The target was DNA ligase: MLKEYKTKRDFKKTSEPAGSSRKRSSAQPMFVVQEHHSSHLHYDVRLEIDGVLASWAVPKGPPLDPADKRLAVKTEDHPMEYGTFEGEIPKGEYGGGTVSMWDKGTYENSKLKKDGILMSMKSAVKAGHIEIIFFGKKLKGKYAFIRTAFSGEKKNWLMIKMKIT

The starting binder was a nanobody (both chains are numbered sequentially): QVQLQESGGGLVQAGGSLRLSCAASGTSSDIIDMGWYRQAPGKERELVAGILNEDSTNYADSVKGRFTISRDNAKNTVYLQMNSLKPEDTAVYYCAVRTILRGRGLTLRLYWGQGTQVTVSS

Backbone model:
Amino acid sequence: MLKEYKTKRDFKKTSEPAGSSRKRSSAQPMFVVQEHHSSHLHYDVRLEIDGVLASWAVPKGPPLDPADKRLAVKTEDHPMEYGTFEGEIPKGEYGGGTVSMWDKGTYENSKLKKDGILMSMKSAVKAGHIEIIFFGKKLKGKYAFIRTAFSGEKKNWLMIKMKIT
Amino acid sequence: QVQLQESGGGLVQAGGSLRLSCAASGTSSDIIDMGWYRQAPGKERELVAGILNEDSTNYADSVKGRFTISRDNAKNTVYLQMNSLKPEDTAVYYCAVRTILRGRGLTLRLYWGQGTQVTVSS
């Protein structure tokens, strides 16, 4: 679950959490959006799924207009403790720059299978099609994350705000 | 129903250039990404290039630096500029387009063109 996160980091050189905690599944899973100032500003969108933070880098930030489709690059899962991380990552380390909180809250899974039964978040990520409802201060309402068909790499997704109906 | 109209294939000598076009029509659905695949005789269909909105592109290693994908969102058209063509680029080239239809959730559909032949003579 956190193998890639740990292999990319030298915890002797960064204040990022190493990820020793486990949390039970929650009926109200958390989300966070962190603002990352490095050579280029981007946003990290993280969703609690099965005790870890599934993570996407969103260079232009989450969409607030349903017309916008924002590139979301899937990154390694992060430990739950990272959901409150703010601080500096040293220049030269993986992800060097300043991290601050942009939004946080809970979300509700709204992805249905063809038979109308709720699809688990784990299965939705694997299928490359997530639908959720955000309950944040900035992110509110229905959103979709859709993996691209033509990237050759399964890391490129789109984040889309859905219209309220 | 989305209809894809491909053009620009043909016969060209090695070192030459071709520009493929694929126009998508007949949809009220949003187009999300577009791409080009190719299939040479006796080989599997392979991704050549893909493009998202927001300047995100992807290329097969065999075509990097020689091929350029672009799109015109106003015309719902994807292009493949093919320079420095080699005999091994000979294949049927297929346009691929993925759309979303917005409702209670999103419905995803993938459409393929009929293919256009590219033949590079030595």
């Amino acid at each position: 679950m956190l193998k890639e996160y740990k292999t990319k980091r030298d915890f002797k050189k960064t204040s990022e959490p190493a990820g020793s905690s486990r949390k039970r599944s929650s009926a109200q899973p958390m989300f966070v959006v962190q603002e990352h100032h490095s050579s280029h500003l981007h946003y990290d969108v993280r969703l609690e799924i099965d005790g870890v933070l599934a993570s996407w880098a969103v260079p232009k930030g989450p969409p607030l207009d349903p017309a916008d489709k924002r590139l979301a690059v899937k990154t390694e899962d992060h430990p739950m403790e990272y959901g409150t991380f703010e601080g500096e990552i040293p220049k030269g380390e993986y992800g060097g720059g300043t991290v601050s909180m942009w939004d946080k809250g809970t979300y509700e899974n709204s992805k249905l299978k063809k038979d109308g039964i709720l699809m688990s978040m784990k299965s939705a990520v694997k299928a490359g099609h997530i639908e959720i409802i955000f309950f944040g201060k900035k992110l509110k309402g229905k959103y979709a994350f859709i993996r691209t068909a033509f990237s050759g790499e399964k890391k490129n997704w789109l984040m889309i705000k859905m219209k309220i109906t | 129903q989305v209809q894809l109209q491909e053009s620009g294939g043909g016969l060209v000598q090695a070192g030459g250039s071709l520009r493929l076009s694929c126009a998508a029509s007949g949809t009220s659905s949003d187009i999300i990404d577009m791409g080009w695949y190719r299939q040479a005789p006796g080989k599997e269909r392979e991704l050549v290039a893909g493009i998202l909105n927001e300047d995100s592109t992807n290329y097969a290693d065999s075509v990097k630096g020689r091929f350029t994908i672009s799109r015109d969102n106003a015309k719902n058209t994807v292009y493949l500029q093919m320079n420095s063509l080699k005999p091994e680029d000979t294949a049927v080239y297929y346009c691929a387009v993925r759309t979303i239809l917005r409702g209670r959730g999103l419905t995803l559909r993938l459409y393929w063109g009929q293919g256009t032949q590219v033949t590079v003579s030595s």

All structures and outcomes here are computed predictions, and none was checked by experiment.

R102V, in CDR3, ranked lower than the starting design. The arginine had hydrogen-bonded to the target backbone at P66 and K161, although it sat near the like charge of target K69. Valine gave up those bonds and rested against target M162. Apparently, removing the repulsion and adding a hydrophobic contact did not make up for the lost polar interactions.

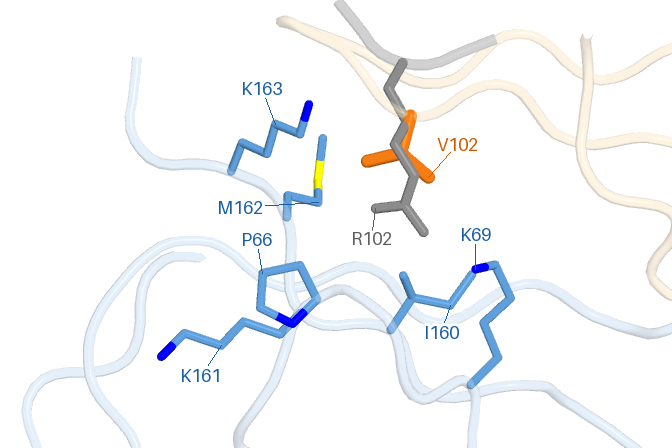
R102V near target P66, K69, K161 and M162, with the old side chain in gray, the new one in orange and target residues in blue. In every panel, a dashed line is a polar contact in that particular model; some don't hold up in repeat predictions, and the text doesn't count them.

G50R+G105E scored far below the start. The glycines, in CDR2 and CDR3, had only grazed the target, G50 at F150 and G105 at E131 and M162. The mutant could not be placed reliably on the target, leaving no new contacts to interpret. An arginine might have crowded F150, but either swap could have been responsible.

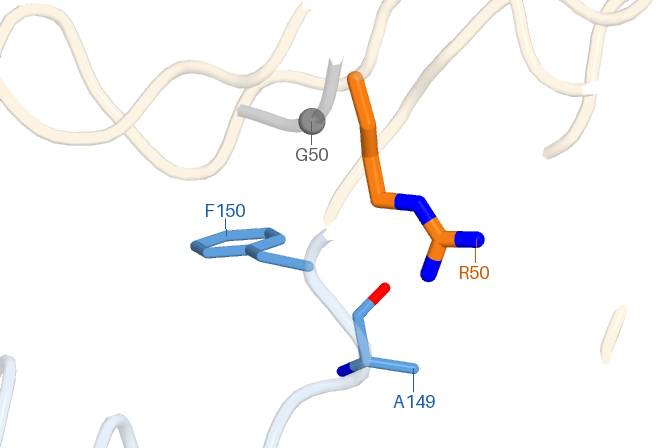
G50R beside target A149 and F150.

V97Y, in CDR3, left predicted affinity about the same. Tyrosine, like valine, made only marginal contact with target F150, so the larger ring added nothing evident. The starting sequence remained the best design so far.

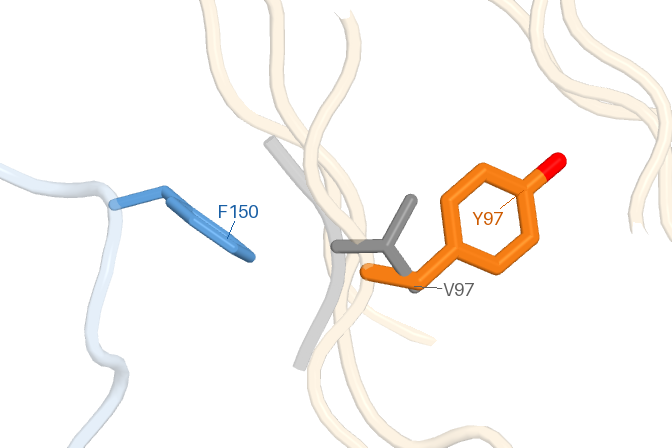
V97Y with target F150.

R102Q was predicted to improve binding and was kept. Glutamine traded the arginine's backbone partners for a hydrogen bond to the backbone of target K163, and lay against M162 and K163. Elsewhere, binder D33 gained a hydrogen bond to target T148, while binder L47 and L52 reached target S151 and N156, respectively. Valine had also removed the charge near K69 and touched M162, so glutamine's advantage probably came from doing this while still bonding to the backbone.

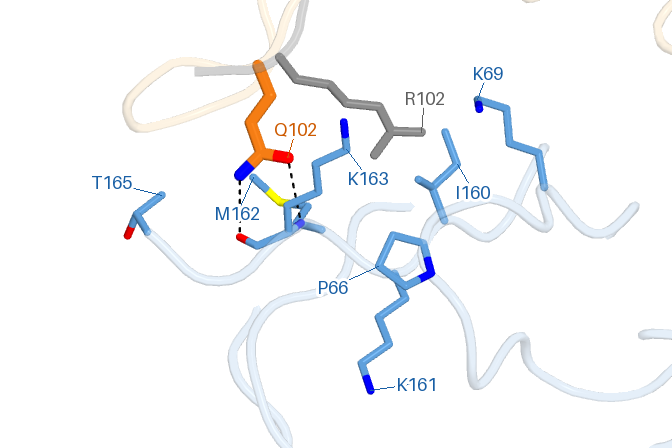
R102Q among target P66, K69, K161, M162 and K163.

Adding D33A+R98Q increased predicted affinity again, and both swaps were carried forward. In CDR1, alanine kept the contact with target F150 but lost the aspartate's hydrogen bonds to T148 and the A149 backbone. In CDR3, R98 had touched target A149 and bonded to the R147 backbone, whereas Q98 fitted against T148 and A149 and bonded to the A149 backbone.

Binder Y37 also gained a bond to that backbone and binder L110 met A149, while contacts with target S151 and N156 fell away. Smaller, neutral side chains may have suited this uncharged stretch of loop, though neither swap was tested alone.

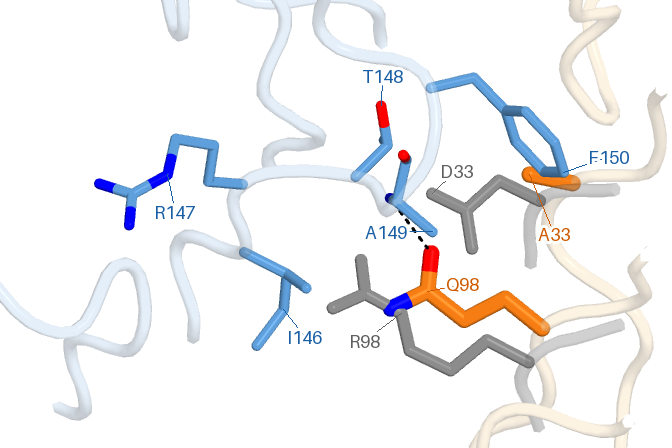
D33A and R98Q along target residues I146 to F150.

N53V+L108V ranked higher and became the best design so far. In CDR2, N53 had hardly reached target K69, whereas valine settled against it, plausibly using the lysine's hydrocarbon stem. In CDR3, shortening L108 to valine preserved contact with target I146 and gave up H129. The new K69 contact offered a possible explanation, but the gain could only be assigned to the pair.

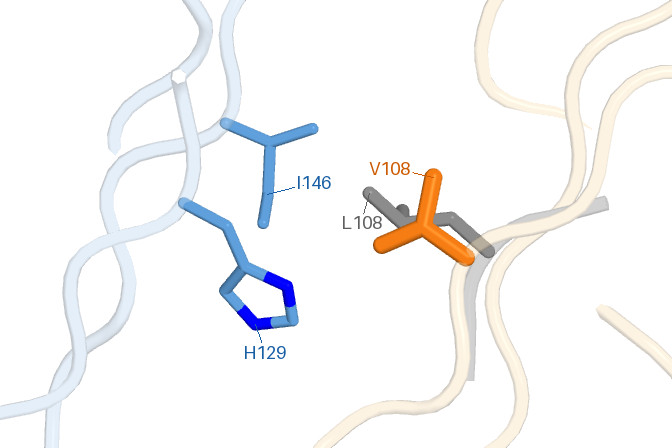
L108V next to target H129 and I146.

N58W scored about level with that design and was not kept. The CDR2 asparagine had hydrogen-bonded to the backbone of target F150. Tryptophan instead covered target S151 and G152 and bonded to E153. Binder L47 regained target S151, while binder Q98 lost its packing against target A149, so the gains and losses seemed to cancel.

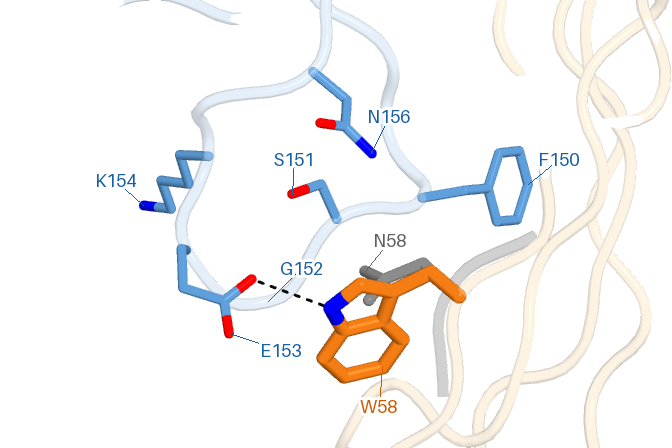
N58W beside target residues F150 to K154 and N156.

I32D+A96I was predicted to impair binding. In CDR1, aspartate retained the isoleucine's contacts with target K69 and L158 and added a salt bridge to K69. In CDR3, position 96 touched target F150 with either side chain. Nearby packing shifted: binder L52 left target L158 for F150 and N156, binder V53 left target K69 for L71, and binder Q98 loosened from target A149. A charge beside hydrophobic L158, or extra bulk against F150, may have outweighed the salt bridge.

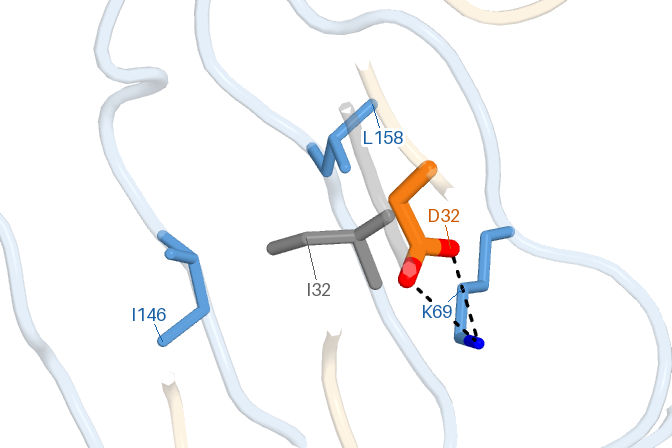
I32D with target K69, I146 and L158.

With E54D, in CDR2, predicted affinity was essentially unchanged. Glutamate had only skimmed target K69, L71 and L158. The shorter aspartate hydrogen-bonded to the L71 backbone, and binder V53 picked up target L158. The contacts did not explain why these additions brought no benefit.

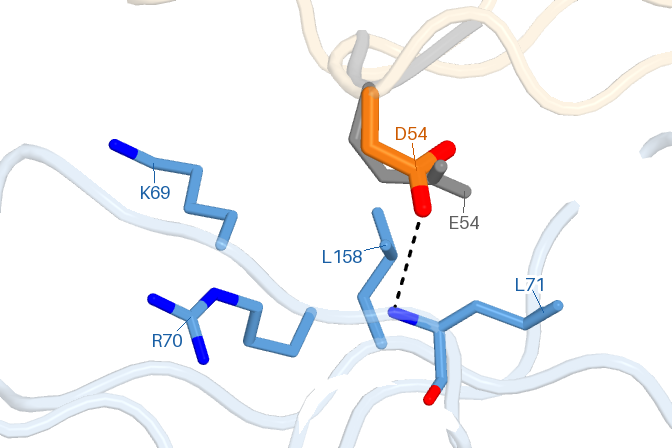
E54D near target K69, R70, L71 and L158.

R104K, in CDR3, also ranked about the same. Arginine had made glancing contact with target K142 and M162, and lysine formed a hydrogen bond to K142. That bond came from the binder's backbone, so it did not call for lysine's particular chemistry.

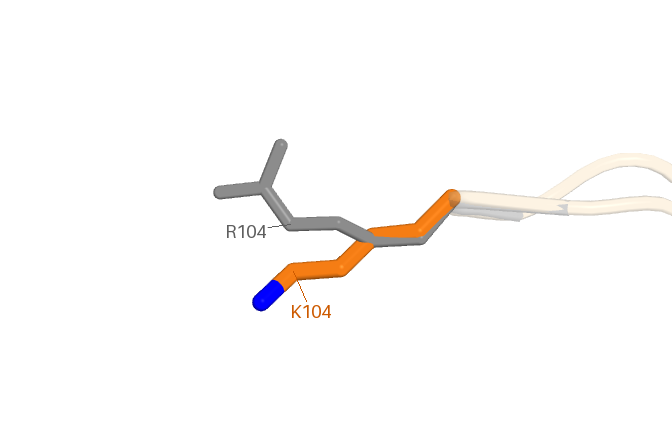
R104K, with no target residue close enough to be drawn.

Predicted affinity decreased with L52P+G105N. In CDR2, leucine had spanned target T148 and L158, but proline held only T148. N105 added a hydrogen bond to target K142 that glycine had lacked, and binder D55 formed a salt bridge with target K60. Meanwhile, binder V53 moved from target K69 to L158, and binder Q98 lost its packing on target A149. Proline's shorter reach and constrained backbone were plausible causes, although its effect was not isolated.

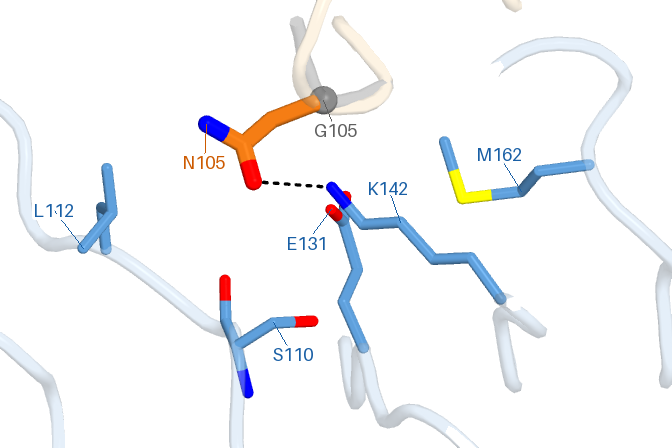
G105N among target S110, L112, E131, K142 and M162.

Q102E+R109E scored on a par with the best design so far. Glutamate at 102 preserved glutamine's interactions with target M162 and K163, and added contact with I164 and a bond to its backbone. Binder position 109 had no lasting target contact before or after, while binder E54 gained target L71. This fitted the idea that position 102 benefited from a polar group able to bond to the backbone, whether amide or acid.

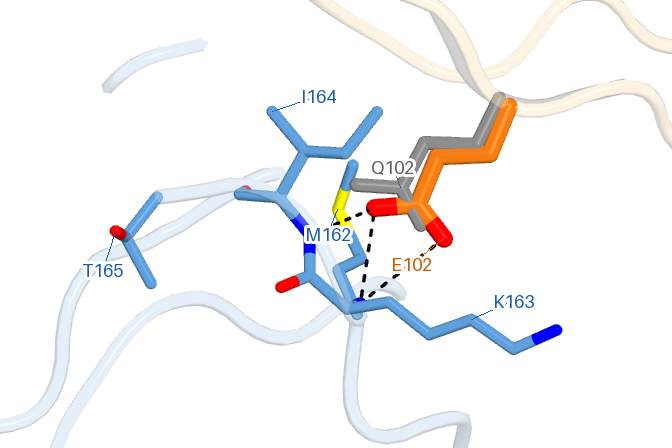
Q102E alongside target M162, K163, I164 and T165.

N58D+L110P was expected to reduce affinity. The hydrogen bond from binder position 58 moved from the backbone of target F150 to that of G152, and proline in CDR3 lost the leucine's contact with target A149. CDR2 also rearranged, with V53 gaining target L71 and L158, E54 gaining target K60, and L52 losing target L158. Both swaps removed interactions with the target's A149 and F150 segment, so either might have caused the drop.

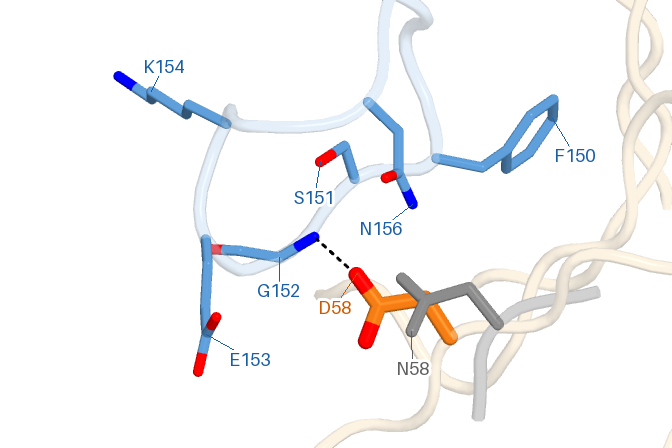
N58D beside target residues F150 to K154 and N156.

D30E+G105L made little difference to predicted binding. In CDR1, the longer glutamate turned a faint contact with target K69 into a salt bridge, and leucine reached target L112, which glycine had not. However, binder Q102 lost target M162 and binder L106 lost target A144, possibly offsetting those gains.

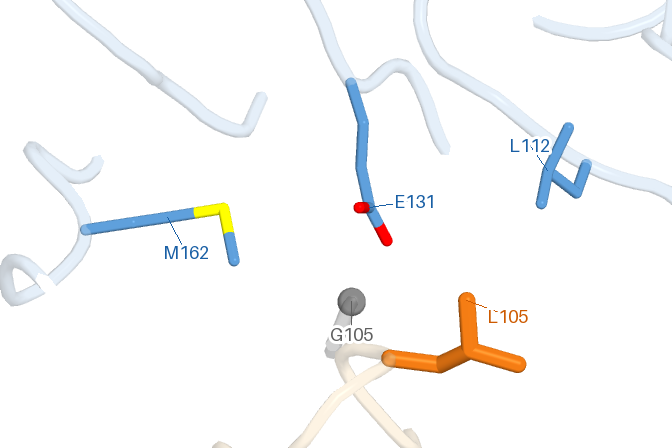
G105L with target L112, E131 and M162.

R104M+G105Y likewise ranked level with the best design so far. Where the original residues had only brushed the target, M104 bonded through its backbone to target K142, as lysine had, and Y105 leaned on target L112. Binder Q102 and L106 lost the same contacts as in the G105L mutant, suggesting that a bulky residue at 105 made its contact at its neighbors' expense.

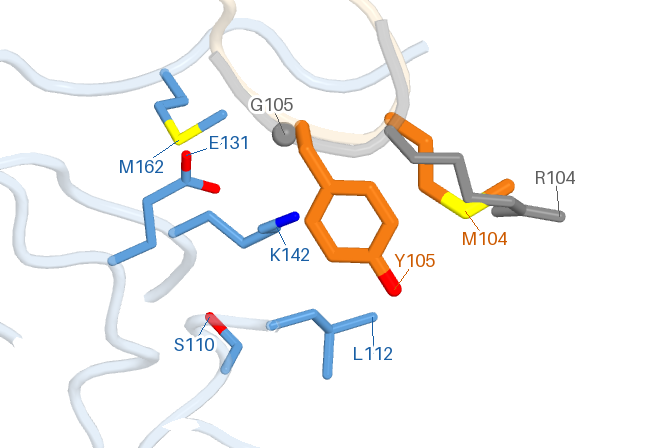
R104M and G105Y near target S110, L112, E131, K142 and M162.

The best design overall was D33A+N53V+R98Q+R102Q+L108V, which ranked far higher than the start and had a confidently predicted interface: QVQLQESGGGLVQAGGSLRLSCAASGTSSDIIAMGWYRQAPGKERELVAGILVEDSTNYADSVKGRFTISRDNAKNTVYLQMNSLKPEDTAVYYCAVQTILQGRGLTVRLYWGQGTQVTVSS

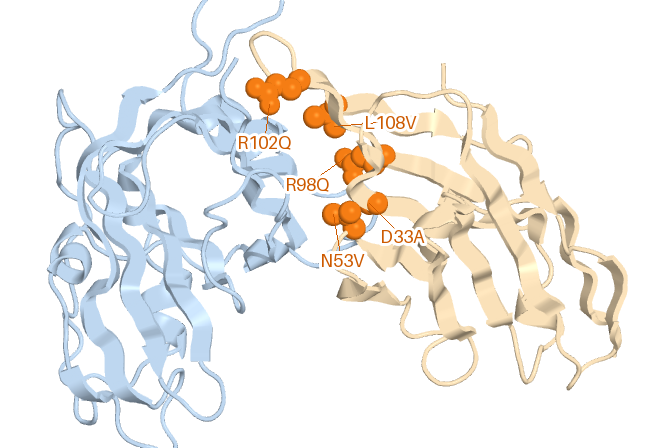
The whole final complex, with the target in pale blue, the binder in pale orange and side chains that differ from the start as orange spheres.

Taken together, the predictions favored an uncharged surface around the target loop from T148 to F150. Binder A33, A96 and the framework residues Y37 and L47 surrounded target F150, while binder L110 touched target A149. Neutral polar side chains supplied hydrogen bonds to the target backbone, from binder Y37 to A149, N58 to F150, and Q98 to R147 and A149.

Next to that loop, they favored aliphatic side chains, with binder I32, L52 and V53 covering target K69, T148 and L158. Binder L106 and V108 shared target I146, and L106 also touched target A144 and M162 and bonded through its own backbone to target E131. At binder position 102, the preference was for glutamine, or comparably glutamate, reaching the backbone of target K163.

The predictions argued against valine or arginine at binder position 102. With the caveat that these swaps came in pairs, they also argued against bulk at 50 or 96 near target F150, an acid at 32, and proline at 52 or 110. Extra salt bridges to target K69 and larger side chains at binder positions 58 or 105 brought no net predicted gain in mutants that also lost existing contacts.